# Tuning a helical minibinder against ribosomal protein uL16

A tryptophan on a β-strand marks this site on large ribosomal subunit protein uL16. Two loop phenylalanines, a tyrosine and several charged side chains share the surface with it.

Target sequence: MLMPKKTKWRKTQKRRRGGKASQRLALSFGDYGLKSLEAHWLSSKQIEAARKVLTKYIAKGGKVWIRIFPDKSVTVKGGEIPMGKGKGAVDHYVAVVKPGMVMFEMAGIPEPTAREAMKMAAYKLPVKCKYIKK

Starting minibinder, 93 residues: DLVLRAQNALFRRFLRILVKKSAEAFEKANKEYWKISQKYIKDIKKFRKKAIKLFRKLAKKYLDKKEKKKMEKLVDLLESGDEKSLEEILSED

This is the structural model for those sequences.
Amino acid sequence: MLMPKKTKWRKTQKRRRGGKASQRLALSFGDYGLKSLEAHWLSSKQIEAARKVLTKYIAKGGKVWIRIFPDKSVTVKGGEIPMGKGKGAVDHYVAVVKPGMVMFEMAGIPEPTAREAMKMAAYKLPVKCKYIKK
Amino acid sequence: DLVLRAQNALFRRFLRILVKKSAEAFEKANKEYWKISQKYIKDIKKFRKKAIKLFRKLAKKYLDKKEKKKMEKLVDLLESGDEKSLEEILSED
Repeated sequence: MLMPKKTKWRKTQKRRRGGKASQRLALSFGDYGLKSLEAHWLSSKQIEAARKVLTKYIAKGGKVWIRIFPDKSVTVKGGEIPMGKGKGAVDHYVAVVKPGMVMFEMAGIPEPTAREAMKMAAYKLPVKCKYIKK
Repeated sequence: DLVLRAQNALFRRFLRILVKKSAEAFEKANKEYWKISQKYIKDIKKFRKKAIKLFRKLAKKYLDKKEKKKMEKLVDLLESGDEKSLEEILSED
């Protein structure tokens, strides 16, 4: 009695989390930063909400920089309307973030204040974030 | 969208130069660009026009002669808007 014997190819996951996170991985401008730990699309609304939080913490002095900007088009969902409707009609734009990408920077405030600000800003974002400093 | 990616890349280059010039100039440029983006993101042609105007203003006000010449060349490529020009802006990434 012969049983077919197949050696299953060992399916090593060959994909790297390969976002090109080679950009915006380190602070360029400020002393403190907020880094994404996940790949995600961020809406303009989410970015602005986080910026507003950071701005409140620098009202007494300091600087905030945005490192991410919406540049990926998201088309109208479905595209089921064949007549008179382009499938490429843009609904909105998102910023693509990848693990390790710095999203915001701050300077000119005490470190404990920046840590709290970044913690609160992270709550506005749909990704896990990491606070970083120089 | 190639236009927005090239435009954002060019803006990041301006910021890298401005950080060495003036903290005030750097912050104002970042804030103004975000403001333009929020207002005009759905009208890419107008967003590009406003961004180009900002970039030329920044170059005139803050960049030295060598930097200005280099950056204004890139701004002209963005204004041209053809695929080859936009890819040239991105190619140094």

Every structure and every verdict on binding here is computed, not measured. Each variant is made from the best design so far, called the working design, and compared with it.

## Variant 1: L15Q

With L15Q, the binder is predicted to hold the target far less firmly. Leu15, in the binder's first helix, only grazes target Phe29, and the glutamine variant cannot be placed reliably. So light a contact does not explain so large a loss. The starting design stays.

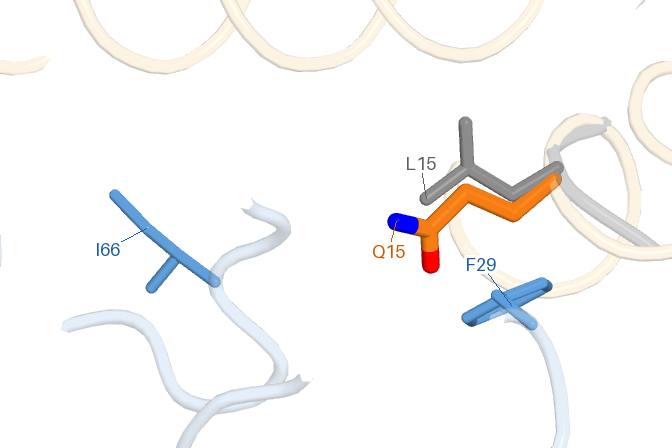
L15Q laid onto the earlier pose near target Phe29 and Ile66, with the old side chain gray, the new one orange and target residues blue. These views use one predicted model apiece and draw its polar contacts as dashes; the text counts only contacts that most of the models share.

## Variant 2: L4Y

The binder with L4Y is a weaker predicted hit than the working design. Leu4, in the first helix, rests against target Asp71 and Tyr93. The variant has no dependable pose, so a poor fit for the larger ring is only an inference. Leu4 stays.

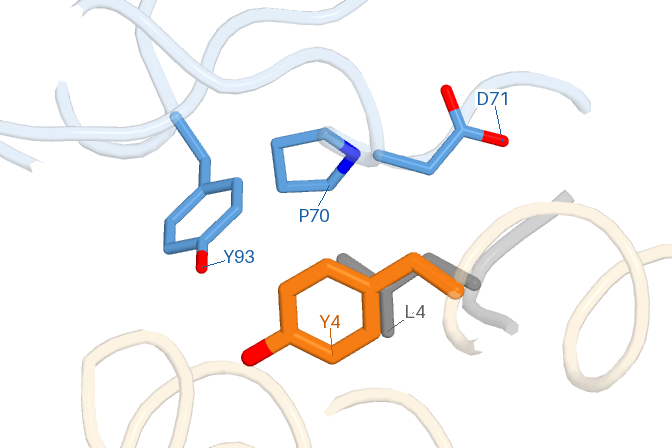
L4Y beside target Pro70, Asp71 and Tyr93.

## Variant 3: L4Y and I41L

L4Y plus I41L: a worse binder by prediction. Binder Tyr4 keeps target Tyr93 but loses Asp71, while loop residue 41 meets Tyr93 as either isoleucine or leucine. Binder Arg12 gains a salt bridge to Asp71, but binder Arg5, Asn30 and Ile44 lose their packing against target Asp71, Trp65 and Tyr93, respectively. Given variant 2, the tyrosine is the likelier cause. Neither mutation is kept.

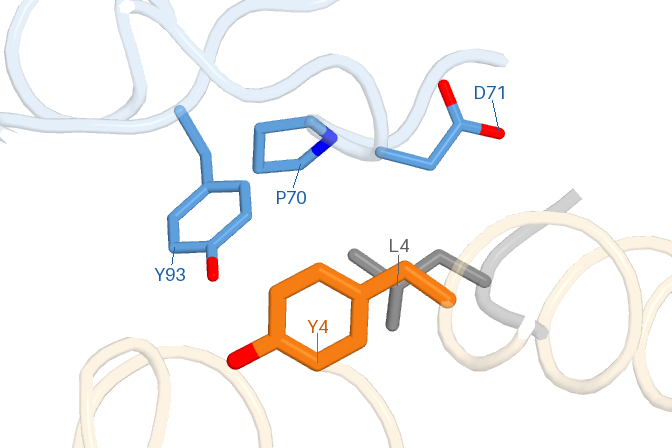
L4Y in the double mutant, with target Pro70, Asp71 and Tyr93.

## Variant 4: Q38L

Q38L on this target is a probable improvement in modelled binding. Residue 38, in the binder's second helix, lies against target Glu48 before and after. Glutamate has a nonpolar stem beneath its charge, and leucine may cover that stem better than glutamine does. Leucine is also a good helix former. Q38L enters the working design.

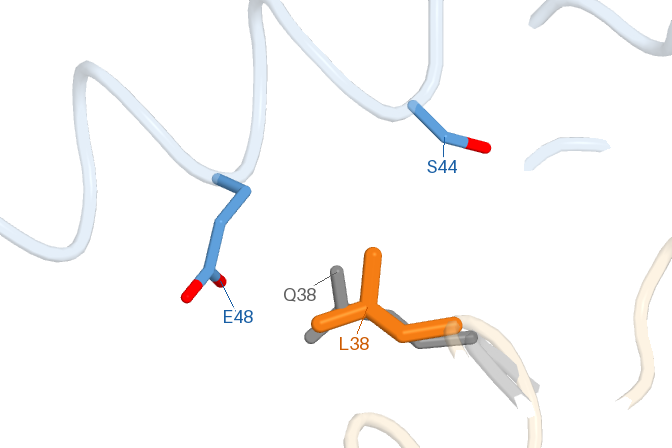
Q38L beside target Ser44 and Glu48.

## Variant 5: A23K and F26M

With A23K and F26M, the binder is expected to hold the target more firmly. Both lie in the second helix. Binder Lys23 brushes target Phe29, where alanine had no lasting contact, and Met26 takes over the phenylalanine's contacts with target Phe29 and Trp65. A flexible chain may settle against those rings more easily, but the two effects cannot be separated. Both mutations carry forward.

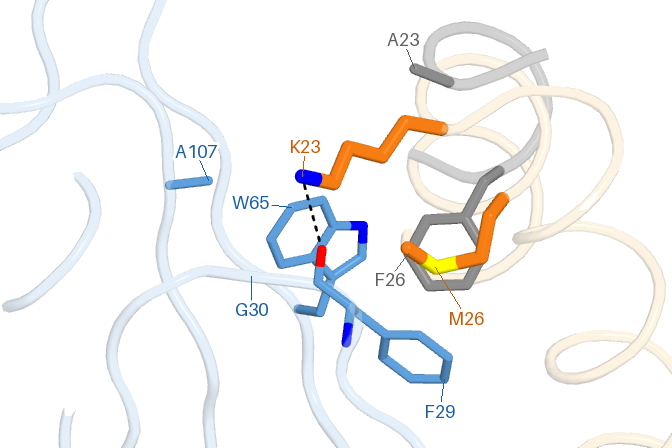
F26M and A23K with target Phe29, Gly30, Trp65 and Ala107.

## Variant 6: R5K

The binder with R5K is computed to be a hit comparable to the working design. In the first helix, Lys5 preserves arginine's positive charge and its packing against target Asp71, and adds a hydrogen bond to that residue's backbone. The new bond brings no evident benefit, and Arg5 stays.

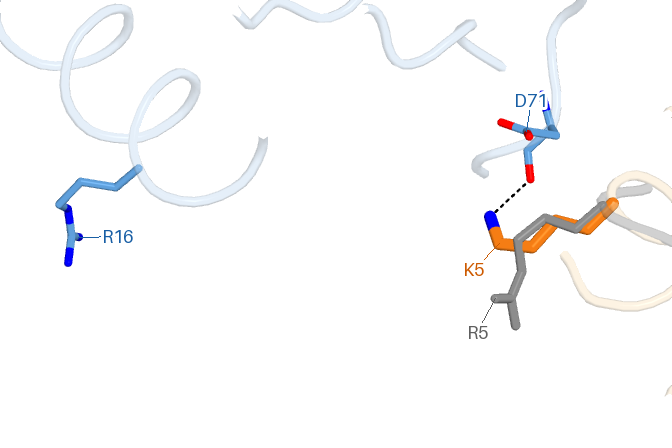
R5K with target Arg16 and Asp71.

## Variant 7: L15Q

L15Q: this time, a better predicted binder. Binder Leu15 now sits against target Phe29, and glutamine does the same, so these contacts do not explain the gain. The mutation was strongly unfavorable in variant 1, before Q38L, A23K and F26M, so its effect evidently depends on the surrounding sequence. Gln15 joins the working design.

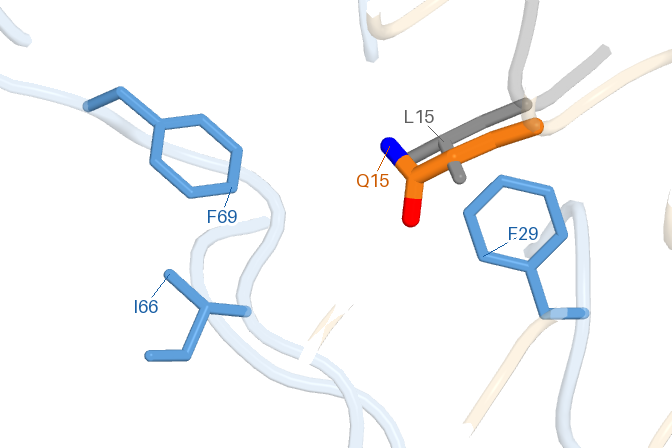
L15Q with target Phe29, Ile66 and Phe69.

## Variant 8: E27Y and W34E

E27Y with W34E is a probable and severe impairment in modelled binding. In the working design's second helix, Glu27 lies against target Lys63 and Trp65. Binder Trp34 nestles among target Ser44, Ile47, Glu48, Ile66, Phe69 and Pro70, and hydrogen-bonds to Glu48.

The variant has no trustworthy pose. Replacing a broad ring with a negative charge, near nonpolar residues and another glutamate, is a plausible cause, although E27Y may contribute. Both are dropped.

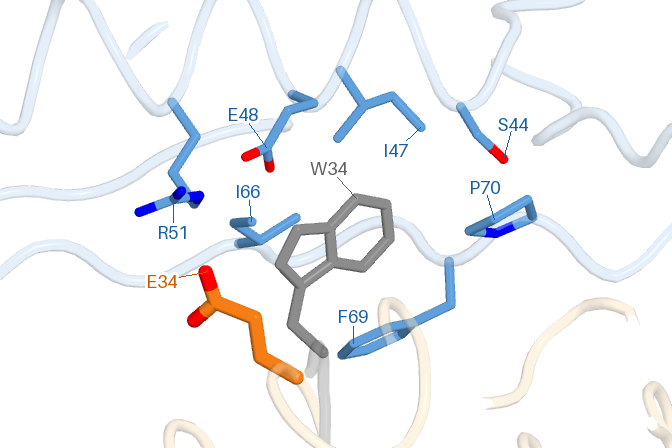
W34E among target Ser44, Ile47, Glu48, Arg51, Ile66, Phe69 and Pro70.

## Variant 9: D1Y and Q15V

With D1Y and Q15V, the predicted grip is far weaker. Asp1, at the binder's N-terminus, makes a backbone-to-backbone hydrogen bond with target Asp71, whereas Tyr1 merely skims target Asp71 and Ser73. Binder Val15 still meets target Phe29. Elsewhere, binder Lys23 loses a hydrogen bond to the Phe29 backbone, and binder Glu27 leaves target Trp65.

The lost bonds or valine's low helix propensity could be responsible, and neither mutation is tested alone. The working design is unchanged.

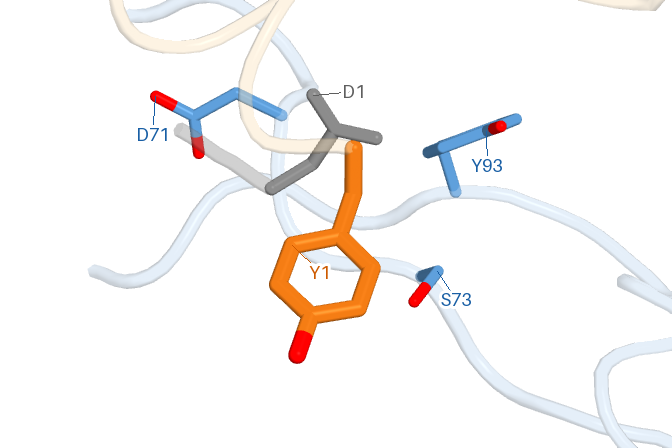
D1Y near target Asp71, Ser73 and Tyr93.

## Variant 10: M26L and S91K

The binder with M26L and S91K is a stronger predicted hit than the working design. Binder Leu26 keeps the contacts with target Phe29 and Trp65, and may give up less flexibility than methionine on binding. Residue 91, in the binder's fifth helix, has no persistent target contact as serine or lysine. Leucine offers the more direct explanation, but an indirect effect of the added charge remains possible. Both are kept.

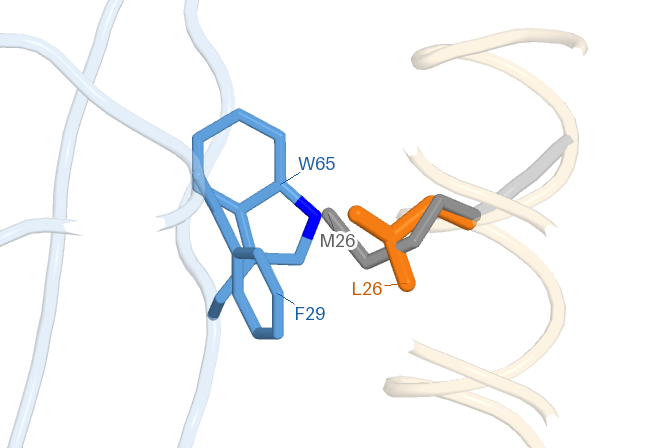
M26L against target Phe29 and Trp65.

## Variant 11: L26S and S37I

L26S plus S37I: essentially no change in predicted binding. Binder Ser26 trades packing against target Phe29 and Trp65 for a hydrogen bond to Trp65. Further along the second helix, Ile37 rests on target Phe69 and Pro70, where serine only grazed Pro70. Binder Asp1 also shifts from the target's Asp71 backbone to touch Lys72 and hydrogen-bond with Ser73. Gains and losses may cancel, and neither mutation is adopted.

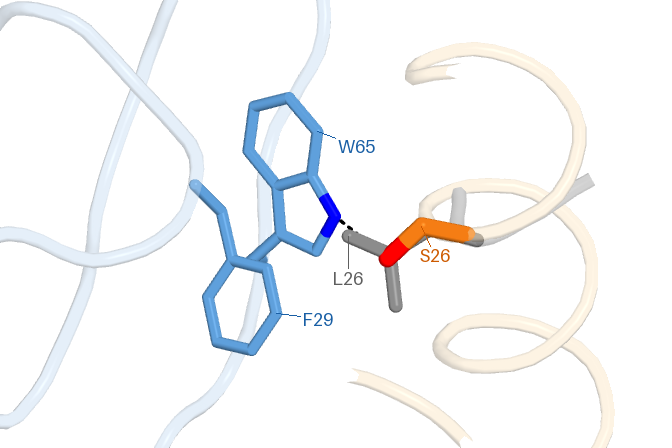
L26S with target Phe29 and Trp65.

## Variant 12: V19K

V19K on this target is a probable wash in the predictions. In the first helix, Lys19 maintains valine's contact with target Phe29 and adds a hydrogen bond to the backbone of target Ser28. The cost of ordering a long, well-hydrated side chain may offset that bond. Val19 stays.

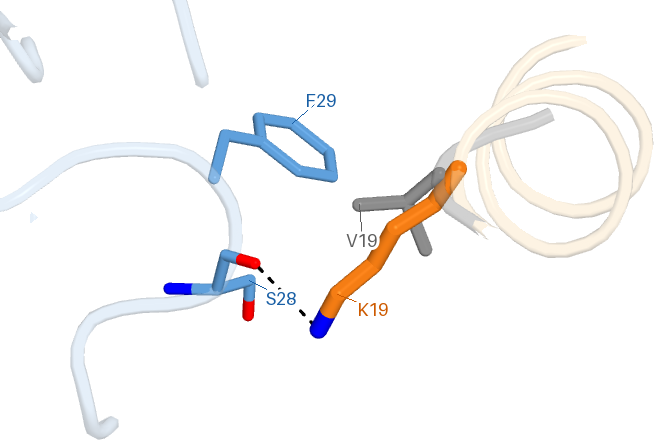
V19K beside target Ser28 and Phe29.

## Variant 13: R16Y and L26Y

With R16Y and L26Y, the binder is modelled to hold the target much less firmly. Arg16, in the first helix, has no regular target partner, while binder Leu26 sits against target Phe29 and Trp65. No reliable pose emerges for the variant. Crowding by a ring at position 26 would fit the earlier gain when phenylalanine was replaced, but R16Y cannot be cleared. Both are discarded.

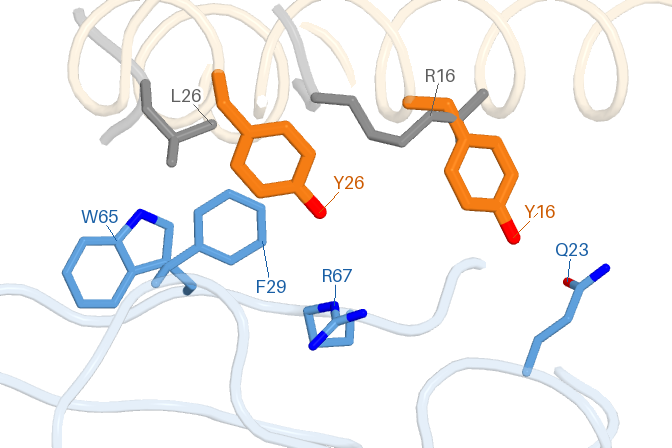
L26Y and R16Y with target Gln23, Phe29, Trp65 and Arg67.

## Variant 14: I41L

The binder with I41L is a comparable predicted hit to the working design. Leu41 keeps the loop's contact with target Tyr93 and also reaches target Pro70, and binder Arg12 no longer sits near the like charge of target Arg24. These changes bring no clear gain, so Ile41 stays. The neutral result supports L4Y as the liability in variant 3.

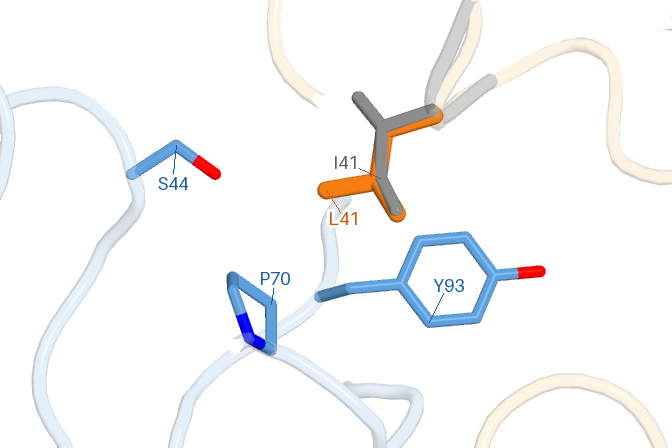
I41L near target Ser44, Pro70 and Tyr93.

## Variant 15: E27Y and N30Y

E27Y plus N30Y: a far worse binder by computation. Locally, both second-helix tyrosines look productive. Tyr27 keeps target Lys63 and Trp65 and hydrogen-bonds to the Val64 backbone. Tyr30 keeps target Trp65 and the bond to the Ile66 backbone, and adds packing against Ile66.

Elsewhere, binder Asn8 loses its bond to the target's Pro70 backbone, binder Val19 leaves Phe29, and binder Trp34 leaves Ser44. The larger rings may nudge both helices out of position. Neither is kept.

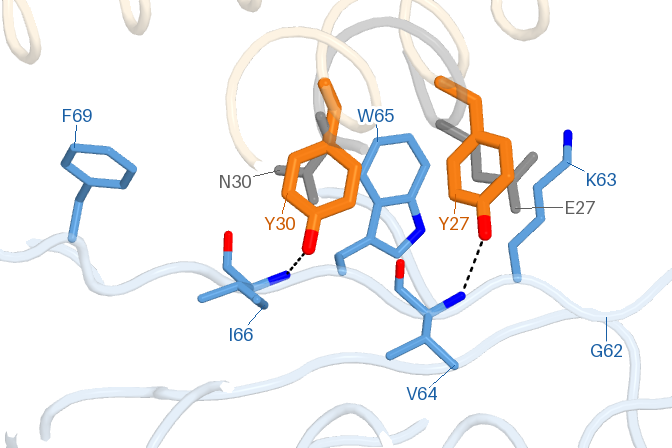
N30Y and E27Y with target Gly62, Lys63, Val64, Trp65, Ile66 and Phe69.

## Variant 16: N8E and W34Q

N8E with W34Q is a probable large impairment in predicted binding. Binder Asn8, in the first helix, hydrogen-bonds to the target's Pro70 backbone, and charged glutamate cannot donate such a bond. Glutamine at binder position 34 could still bond to target Glu48, but lacks tryptophan's broad nonpolar face. Either loss could matter, and the variant's placement is too uncertain to tell. Both are dropped.

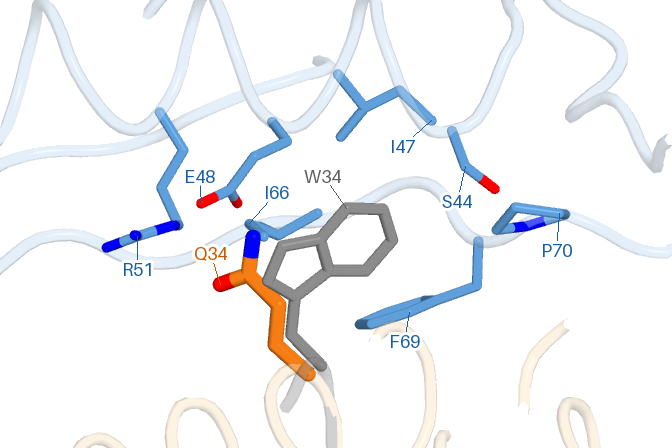
W34Q laid onto the earlier pose, among target Ser44, Ile47, Glu48, Arg51, Ile66, Phe69 and Pro70.

## The final design

The best design is variant 10, which differs from the start by L15Q, A23K, F26L, Q38L and S91K. It is predicted to bind far better than the starting design, with a confidently modelled interface.

Final sequence: DLVLRAQNALFRRFQRILVKKSKEALEKANKEYWKISLKYIKDIKKFRKKAIKLFRKLAKKYLDKKEKKKMEKLVDLLESGDEKSLEEILKED

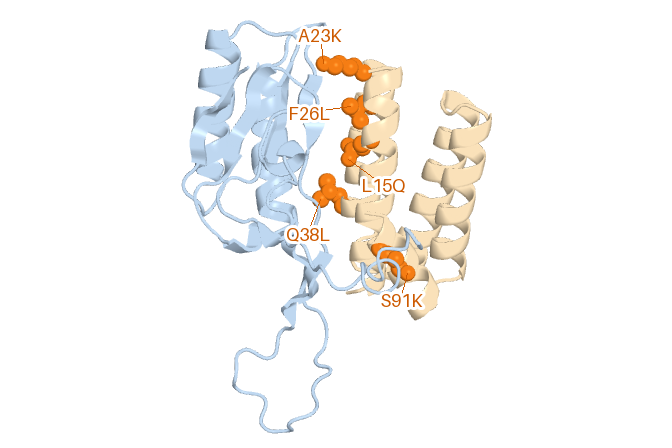
The final complex, with the target pale blue, the binder pale orange and side chains that differ from the start as orange spheres.

## What uL16 wants from a binder

The predictions favor a tryptophan at binder position 34, spanning the patch around target Ile47, Ile66, Phe69 and Pro70 and bonding to Glu48. Both variants that replace it fare far worse, though each carries a second mutation. Leucine is favored at position 38 against target Glu48, and at position 4 against target Asp71 and Tyr93. Position 41 accepts isoleucine or leucine.

Near target Phe29 and Trp65, the favored combination is a medium-sized aliphatic residue at binder position 26, lysine at 23 and glutamine at 15, the last helping only in the later sequence context. Binder Asp1, Asn8 and Asn30 hydrogen-bond to the target backbone. Binder Phe11 and Tyr33 cover target Phe69, but are never varied.

The predictions argue against tyrosine at position 4 and, from paired mutations only, at positions 1, 26, 27 and 30. An extra hydrogen bond from position 5 or 19 earns nothing evident, and new local contacts can come with losses elsewhere. The favored side chains fit their own patch while leaving both helices seated.